The target is antibiotic biosynthesis monooxygenase from Acetobacteraceae.

Target sequence: MTSPLTIVAEFRIPAEHRNHFLELCAYDSAHSVADESGCQRFEAVCPLDDPQTVILVEVYDDEAAFETHLATPHFKVFEVAVKELGADLVSLRKTARIAPAA

Starting nanobody, numbered sequentially along the chain: ELQLVESGGGLVQAGGSLTVSCAASGFVSGLTIDGWSRQAPGKERELVAAILGTGSTYYADTVKGRFTISRDNAKNTLYLQMNSLKPEDTAMYYCAKIKFSSSLDSDYWGQGTQVTVSG

A model of the two together, with the target as the first chain:
Amino acid sequence: MTSPLTIVAEFRIPAEHRNHFLELCAYDSAHSVADESGCQRFEAVCPLDDPQTVILVEVYDDEAAFETHLATPHFKVFEVAVKELGADLVSLRKTARIAPAA
Amino acid sequence: ELQLVESGGGLVQAGGSLTVSCAASGFVSGLTIDGWSRQAPGKERELVAAILGTGSTYYADTVKGRFTISRDNAKNTLYLQMNSLKPEDTAMYYCAKIKFSSSLDSDYWGQGTQVTVSG
Repeated sequence: MTSPLTIVAEFRIPAEHRNHFLELCAYDSAHSVADESGCQRFEAVCPLDDPQTVILVEVYDDEAAFETHLATPHFKVFEVAVKELGADLVSLRKTARIAPAA
Repeated sequence: ELQLVESGGGLVQAGGSLTVSCAASGFVSGLTIDGWSRQAPGKERELVAAILGTGSTYYADTVKGRFTISRDNAKNTLYLQMNSLKPEDTAMYYCAKIKFSSSLDSDYWGQGTQVTVSG
């Protein structure tokens, strides 16, 4: 039995494409939660003092569920659009939840 | 209201070529992606190719080099040219227009066109 996997991904986005990128994140979030049984949560958040940064916090049942996410049509759409919008992946971290307990 | 109608499917021998088309009636504002998905019996729907409003394209690894997506904006029509077809390409092919949104009902799909590759 494996612990839930939390992905924390940080993007920096050109100002002229920010609104489109937010819509793209909303698309990826909605389909991830609705279409993937292994996706528990998918949140996109913006630092209040940094409008060109978006942080994705994604929770999956395990690493296999995350690999399933990477193979979905909505992720492939996200991946192509990220490149076209000039969004830069600053970091991606795989983390284990310490609190609250799973 | 956007409607999508696919055409051009049929039976083709392995190694052959086929073009499927998707005529759109209506308009969707904002950033969208046009795409082709396919579903074979007993399998999940797979995104085969996509083209963004900016012209960037995506192809699944299984079709790269063989399939070409294109769009004629004047005719509001999306095309998928399929070359070097294999039996495993047999599927119902669906065109889609996807508007980026938190709403799950912002994806528009056609009824599909059957492509069957024999041999």

Every structure and change in binding described here is predicted, and none has been measured.

The first variant changes binder Leu31 to Phe in CDR1 and Lys99 to Arg in CDR3. The leucine rests against target His20, while the lysine only grazes target Tyr27. This variant is predicted to gain a great deal of affinity and becomes the running best. Phe31 keeps His20 and also reaches target Ala81 and Leu85, whereas Arg99 makes no lasting contact. The larger ring probably fills a hydrophobic patch, although the two edits cannot be separated.

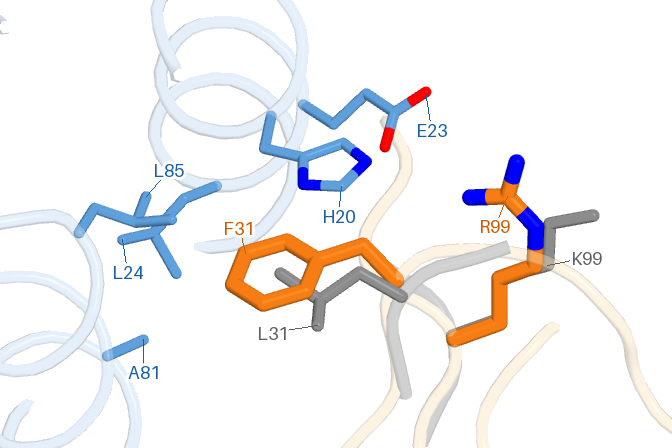
Leu31 to Phe and Lys99 to Arg, with old side chains gray, new ones orange, and target residues including His20, Ala81 and Leu85 blue. Only one of the repeated predictions is pictured each time, with dashes for its possible hydrogen bonds; the text follows the consensus of the predictions, so the two can differ.

Next, binder Phe31 to Leu replaces the ring lying against target His20, Ala81 and Leu85, and Arg99 to Asn replaces a residue with no steady partner. With these introduced, the modelled complex is much weaker. The binder cannot be placed reliably, so losing the ring's packing is only a plausible cause. Neither edit is kept.

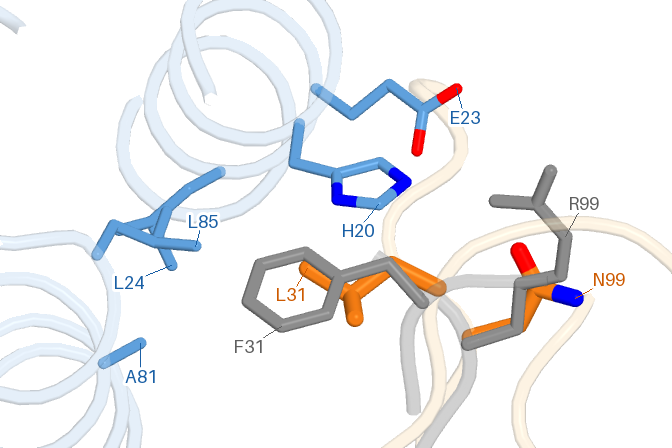
Phe31 to Leu and Arg99 to Asn, with target His20, Ala81 and Leu85.

Binder Phe31 to Ile alters the same site, together with Thr54 to Lys in CDR2, where the threonine touches and hydrogen-bonds to target Glu84. The model expects binding to fall, and the running best stands. Lys54 still engages Glu84 through hydrogen bonds involving backbone atoms, but Ile31 has no stable contact, and binder Asp107 loses its hydrogen bond to target His31. A short, branched side chain seems unable to match the ring's reach.

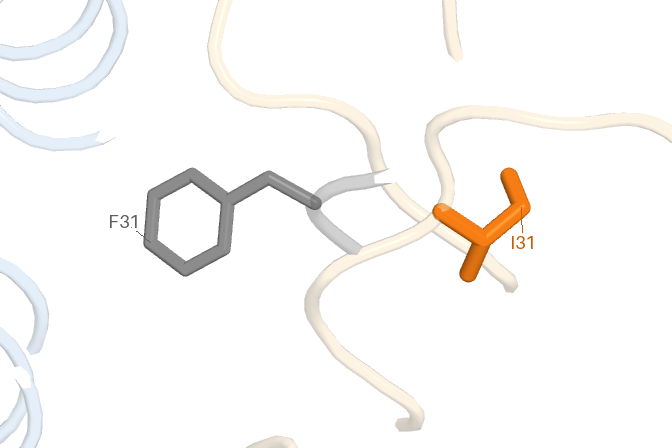
Phe31 to Ile, with the old binder laid onto the new pose.

In CDR3, Arg99 to Tyr accompanies Leu104 to Ile, whose leucine lies along target Ala30, His31 and Ala34. These changes sharply decrease predicted affinity and are dropped. Ile104 meets the same residues and Tyr99 just brushes target Tyr27, so the contacts do not explain the loss. The shape of the leucine may matter, or the arginine may support the loop indirectly.

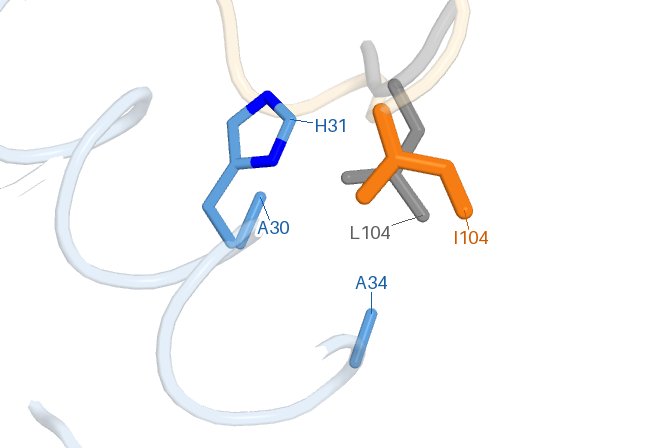
Leu104 to Ile beside target Ala30, His31 and Ala34.

Binder Arg99 to Tyr is then paired with Phe100 to Asn. This phenylalanine nestles among target Glu23, Leu24, Tyr27, Val77 and Ala81. Once both edits are in the sequence, computed affinity is far lower, and they are discarded. No dependable binding arrangement emerges. A small polar amide is probably a poor substitute for a ring bridging helices, though Tyr99 may share the blame.

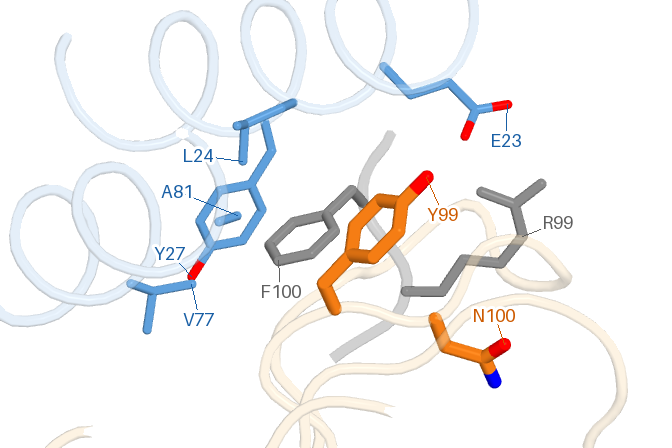
Phe100 to Asn and Arg99 to Tyr, laid onto the earlier design's pose, with target Leu24, Tyr27 and Val77.

Binder Thr54 to Ser trims a residue that touches and hydrogen-bonds to target Glu84, while Ser102 to Ala alters one that skims target Ala26 and Ala30. Predicted affinity rises above the running best, and both edits are carried forward. Ser54 keeps the hydrogen bond without the packing, and Ala102 lightly touches target Ala26, Tyr27 and Ala30. These small differences hardly explain the gain, though alanine may suit that nonpolar surface better than a hydroxyl does.

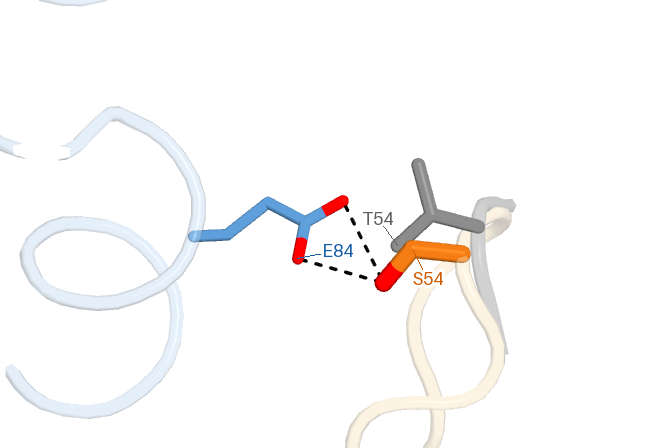
Thr54 to Ser beside target Glu84.

Now binder Ser54 to Lys removes the hydroxyl near target Glu84, and Ile98 to Leu reshapes a side chain leaning on target Tyr27. The variant loses affinity in the prediction and is set aside. Binder residues 53 to 56 all offer backbone hydrogen bonds to Glu84, but Leu98 leaves Tyr27. Binder Tyr58 also parts from target Val80, and the hydrogen bonds from binder Ser101 and Asp107 disappear. CDR2 seems to gain its grip at the expense of CDR3.

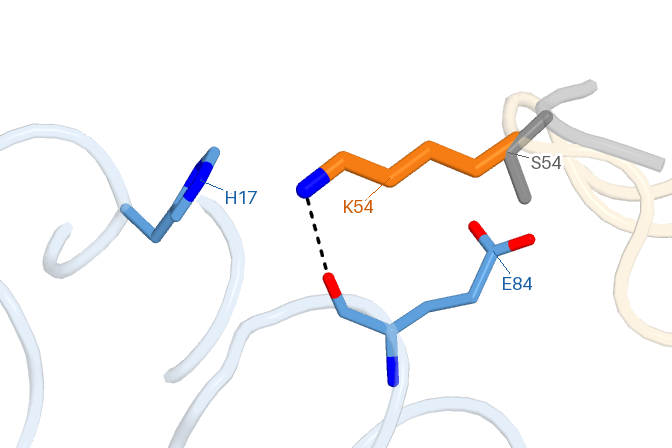
Ser54 to Lys with target His17 and Glu84.

Binder Phe31 to Leu and Tyr58 to Leu replace two aromatics, the first against target His20, Ala81 and Leu85, the second against target Lys76 and Val80. When they are introduced, the predicted complex is far weaker, so both rings stay. Leu58 retains its neighbours, but Leu31 misses Ala81, and binder Ser101 and Asp107 again lose their hydrogen bonds. The smaller side chains may let the whole binder settle differently.

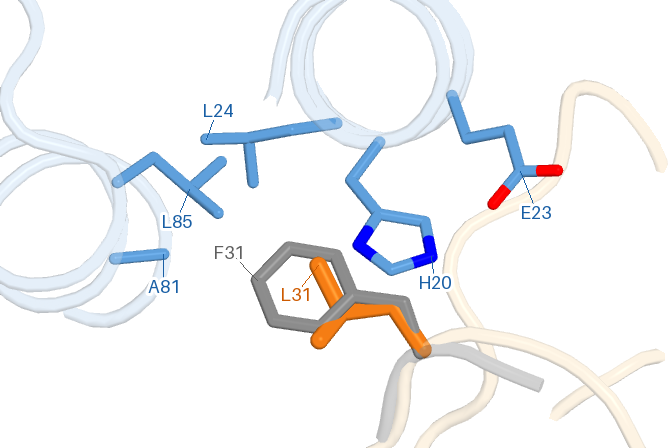
Phe31 to Leu with target His20, Ala81 and Leu85.

Binder Phe31 to Leu, at that same patch, next comes with Ser101 to Ile. The serine's backbone hydrogen-bonds to the backbone of target Tyr27. The model expects binding to fall steeply, and the running best is unchanged. With no trustworthy placement, there are no new contacts to read. Isoleucine might hinder the close backbone approach, but the missing ring could be enough.

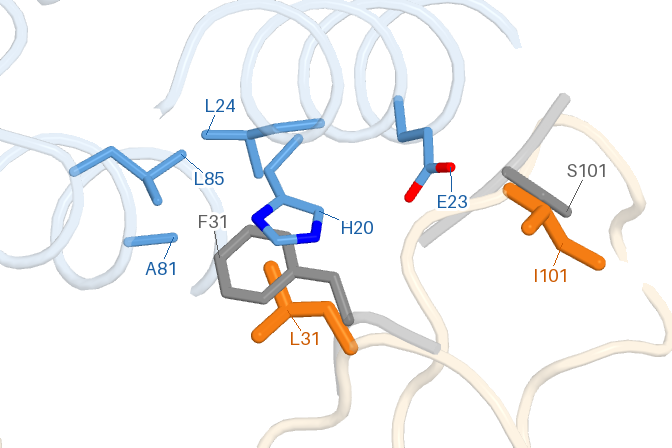
Phe31 to Leu and Ser101 to Ile, with target His20, Glu23 and Leu85.

Binder Phe31 to Leu and Ser54 to Thr restore two starting residues, replacing the ring on target His20, Ala81 and Leu85 and the serine bonded to target Glu84. Together they greatly decrease modelled affinity and are not retained. Thr54 actually adds packing and a backbone hydrogen bond to Glu84, while Leu31 falls short of Ala81. That points again toward position 31, without isolating it.

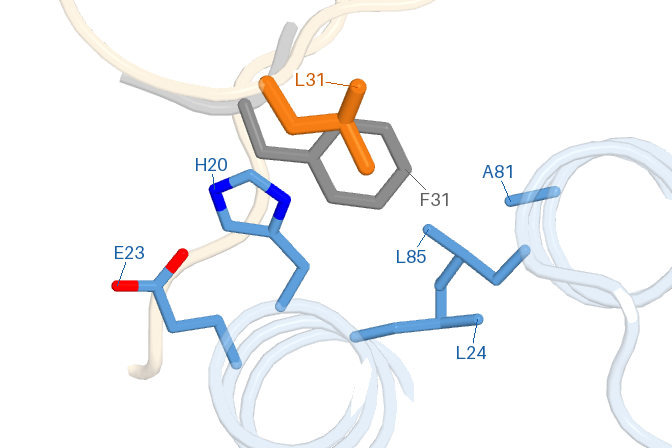
Phe31 to Leu among target His20, Leu24, Ala81 and Leu85.

Binder Ser56 to Arg and Asp107 to Ala replace the hydrogen-bond partners of target Glu84 and His31, respectively. With both in place, expected affinity is lower, and the pair is dropped. Arg56 forms a salt bridge with Glu84 and lies against target Lys83, and binder Ser54, Ile98 and Ser106 pick up contacts, but Ala107 has no steady partner. Losing the His31 bond may outweigh those additions.

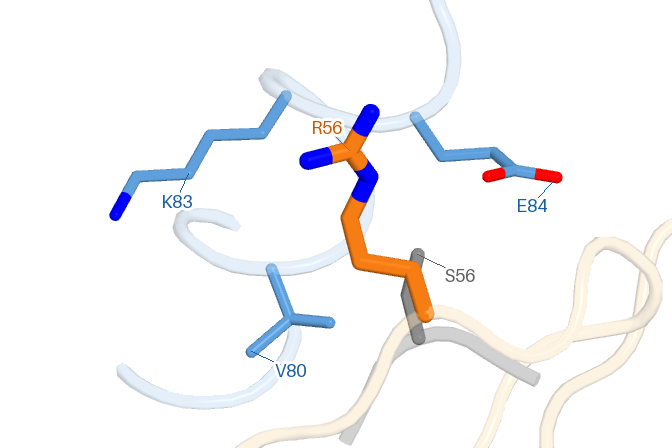
Ser56 to Arg with target Val80, Lys83 and Glu84.

Binder Ser56 to Arg, again replacing a hydrogen bond to target Glu84, is now combined with Leu52 to Ile, where the leucine covers target Val80, Ala81 and Glu84. Predicted affinity climbs far above the running best, and this variant takes its place. Ile52 covers the same residues, Arg56 stretches along target Val80 and Lys83 and salt-bridges to Glu84, and binder Ser54 adds a backbone hydrogen bond to that glutamate. Arginine plausibly supplies both charge pairing and packing, this time with Asp107 intact, though isoleucine may also fit better.

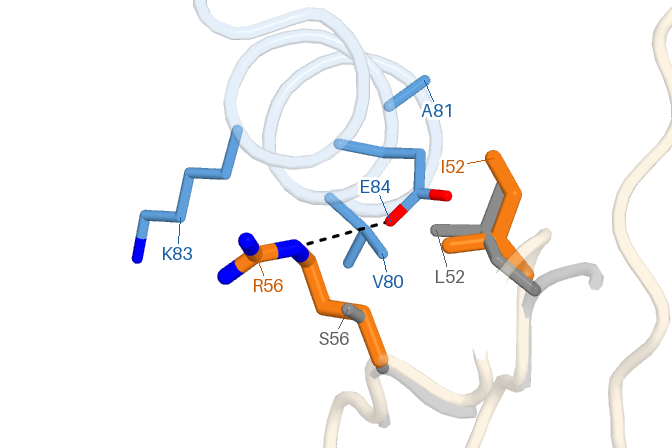
Leu52 to Ile and Ser56 to Arg, with target Val80, Ala81, Lys83 and Glu84.

Binder Ser54 to Lys and Ser101 to Arg put positive charges where serines bond to target Glu84 and the Tyr27 backbone. The variant is predicted to lose much of its affinity, and both serines stay. Lys54 keeps only the backbone bond, Arg101 trades Tyr27 for a salt bridge with target Glu23, and binder Leu104 slips off target Ala34. Although binder Phe31 now reaches Glu84, the new contacts apparently cannot compensate for a disturbed CDR3 and the missing hydroxyl at 54.

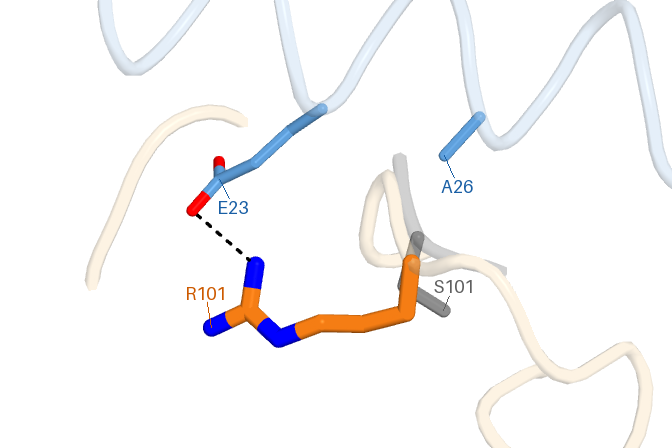
Ser101 to Arg with target Glu23 and Ala26.

Binder Ser101 to Tyr and Leu104 to Trp enlarge the residue bonded to the target Tyr27 backbone and the one lying on target Ala30, His31 and Ala34. With these rings introduced, the computed complex is much weaker, and neither is kept. The model finds no convincing way to seat the binder. There may be too little room where CDR3 runs close to the helix.

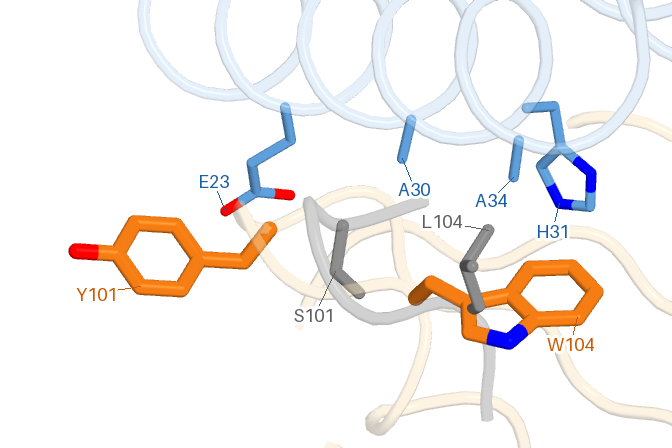
Ser101 to Tyr and Leu104 to Trp, with target Glu23, Ala30, His31 and Ala34.

Binder Tyr58 to Ile replaces the ring on target Lys76 and Val80, and Phe100 to Val the ring among target Glu23, Leu24, Tyr27, Val77 and Ala81. The model expects binding to drop sharply, so the running best holds. Ile58 keeps its partners and adds Val77, but Val100 reaches only Leu24 and Tyr27. Binder Ile33 loses Val77, and the hydrogen bonds from binder Ser101 and Asp107 go too. Valine is probably too short to span the site, so hydrophobicity alone seems insufficient.

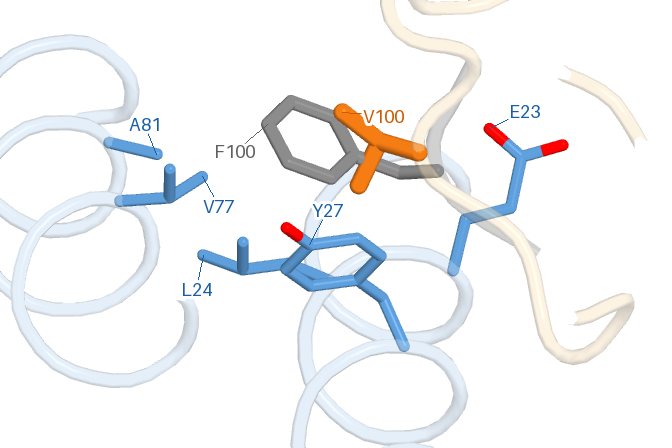
Phe100 to Val among target Glu23, Leu24, Tyr27, Val77 and Ala81.

Binder Phe31 to Asn changes the ring that now touches target His20 and Leu85, and Tyr58 to Leu changes the one on target Lys76 and Val80. The edits strongly decrease predicted affinity and are rejected. The binder's position is too uncertain to assign contacts, but a polar amide would presumably cover Leu85 poorly.

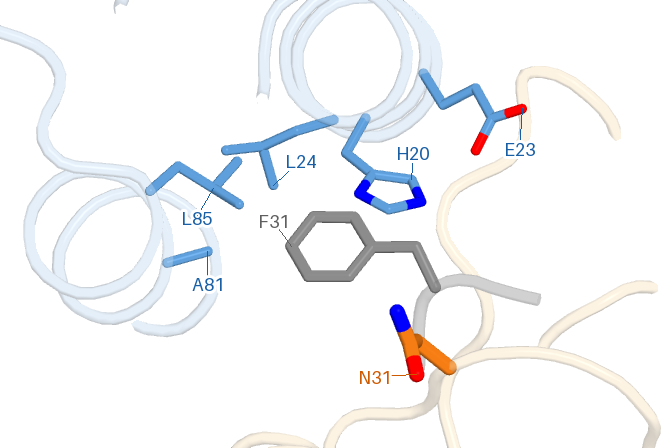
Phe31 to Asn with target His20, Ala81 and Leu85.

The best design overall therefore carries Leu31 to Phe, Leu52 to Ile, Thr54 to Ser, Ser56 to Arg, Lys99 to Arg and Ser102 to Ala. It is predicted to bind far better than the start, with a confidently modelled interface.

Final sequence: ELQLVESGGGLVQAGGSLTVSCAASGFVSGFTIDGWSRQAPGKERELVAAIIGSGRTYYADTVKGRFTISRDNAKNTLYLQMNSLKPEDTAMYYCAKIRFSASLDSDYWGQGTQVTVSG

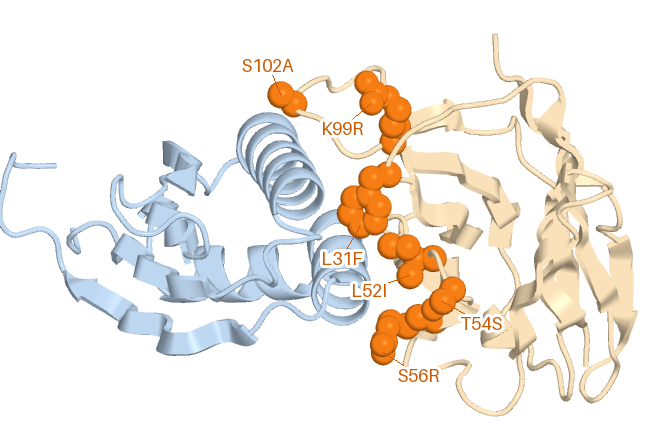
The final complex, with the target pale blue, the binder pale orange and side chains that differ from the start as orange spheres.

For this helical target surface, the predictions favor aromatic packing flanked by polar anchors. Binder Phe100 spans target Leu24, Tyr27, Val77 and Ala81, Phe31 covers target His20 and Leu85, and Tyr58 lies on target Lys76 and Val80. Medium-sized aliphatic side chains complete the packing, with binder Ile52 on target Val80 and Ala81, Ile98 on target Tyr27, and Leu104 along target Ala30, His31 and Ala34. Target Glu84 is best served by a small hydroxyl at binder position 54 and arginine at 56, while binder Ser101 and Asp107 hold the target Tyr27 backbone and His31. Binder Arg99 and Ala102 belong to the favored combination without a clear contact role.

Because the edits come in pairs, each preference is an inference. With that caution, the predictions argue against shrinking the aromatics, putting bulk at binder positions 101 or 104, placing lysine at 54, or accepting a new salt bridge at the cost of the CDR3 hydrogen bonds.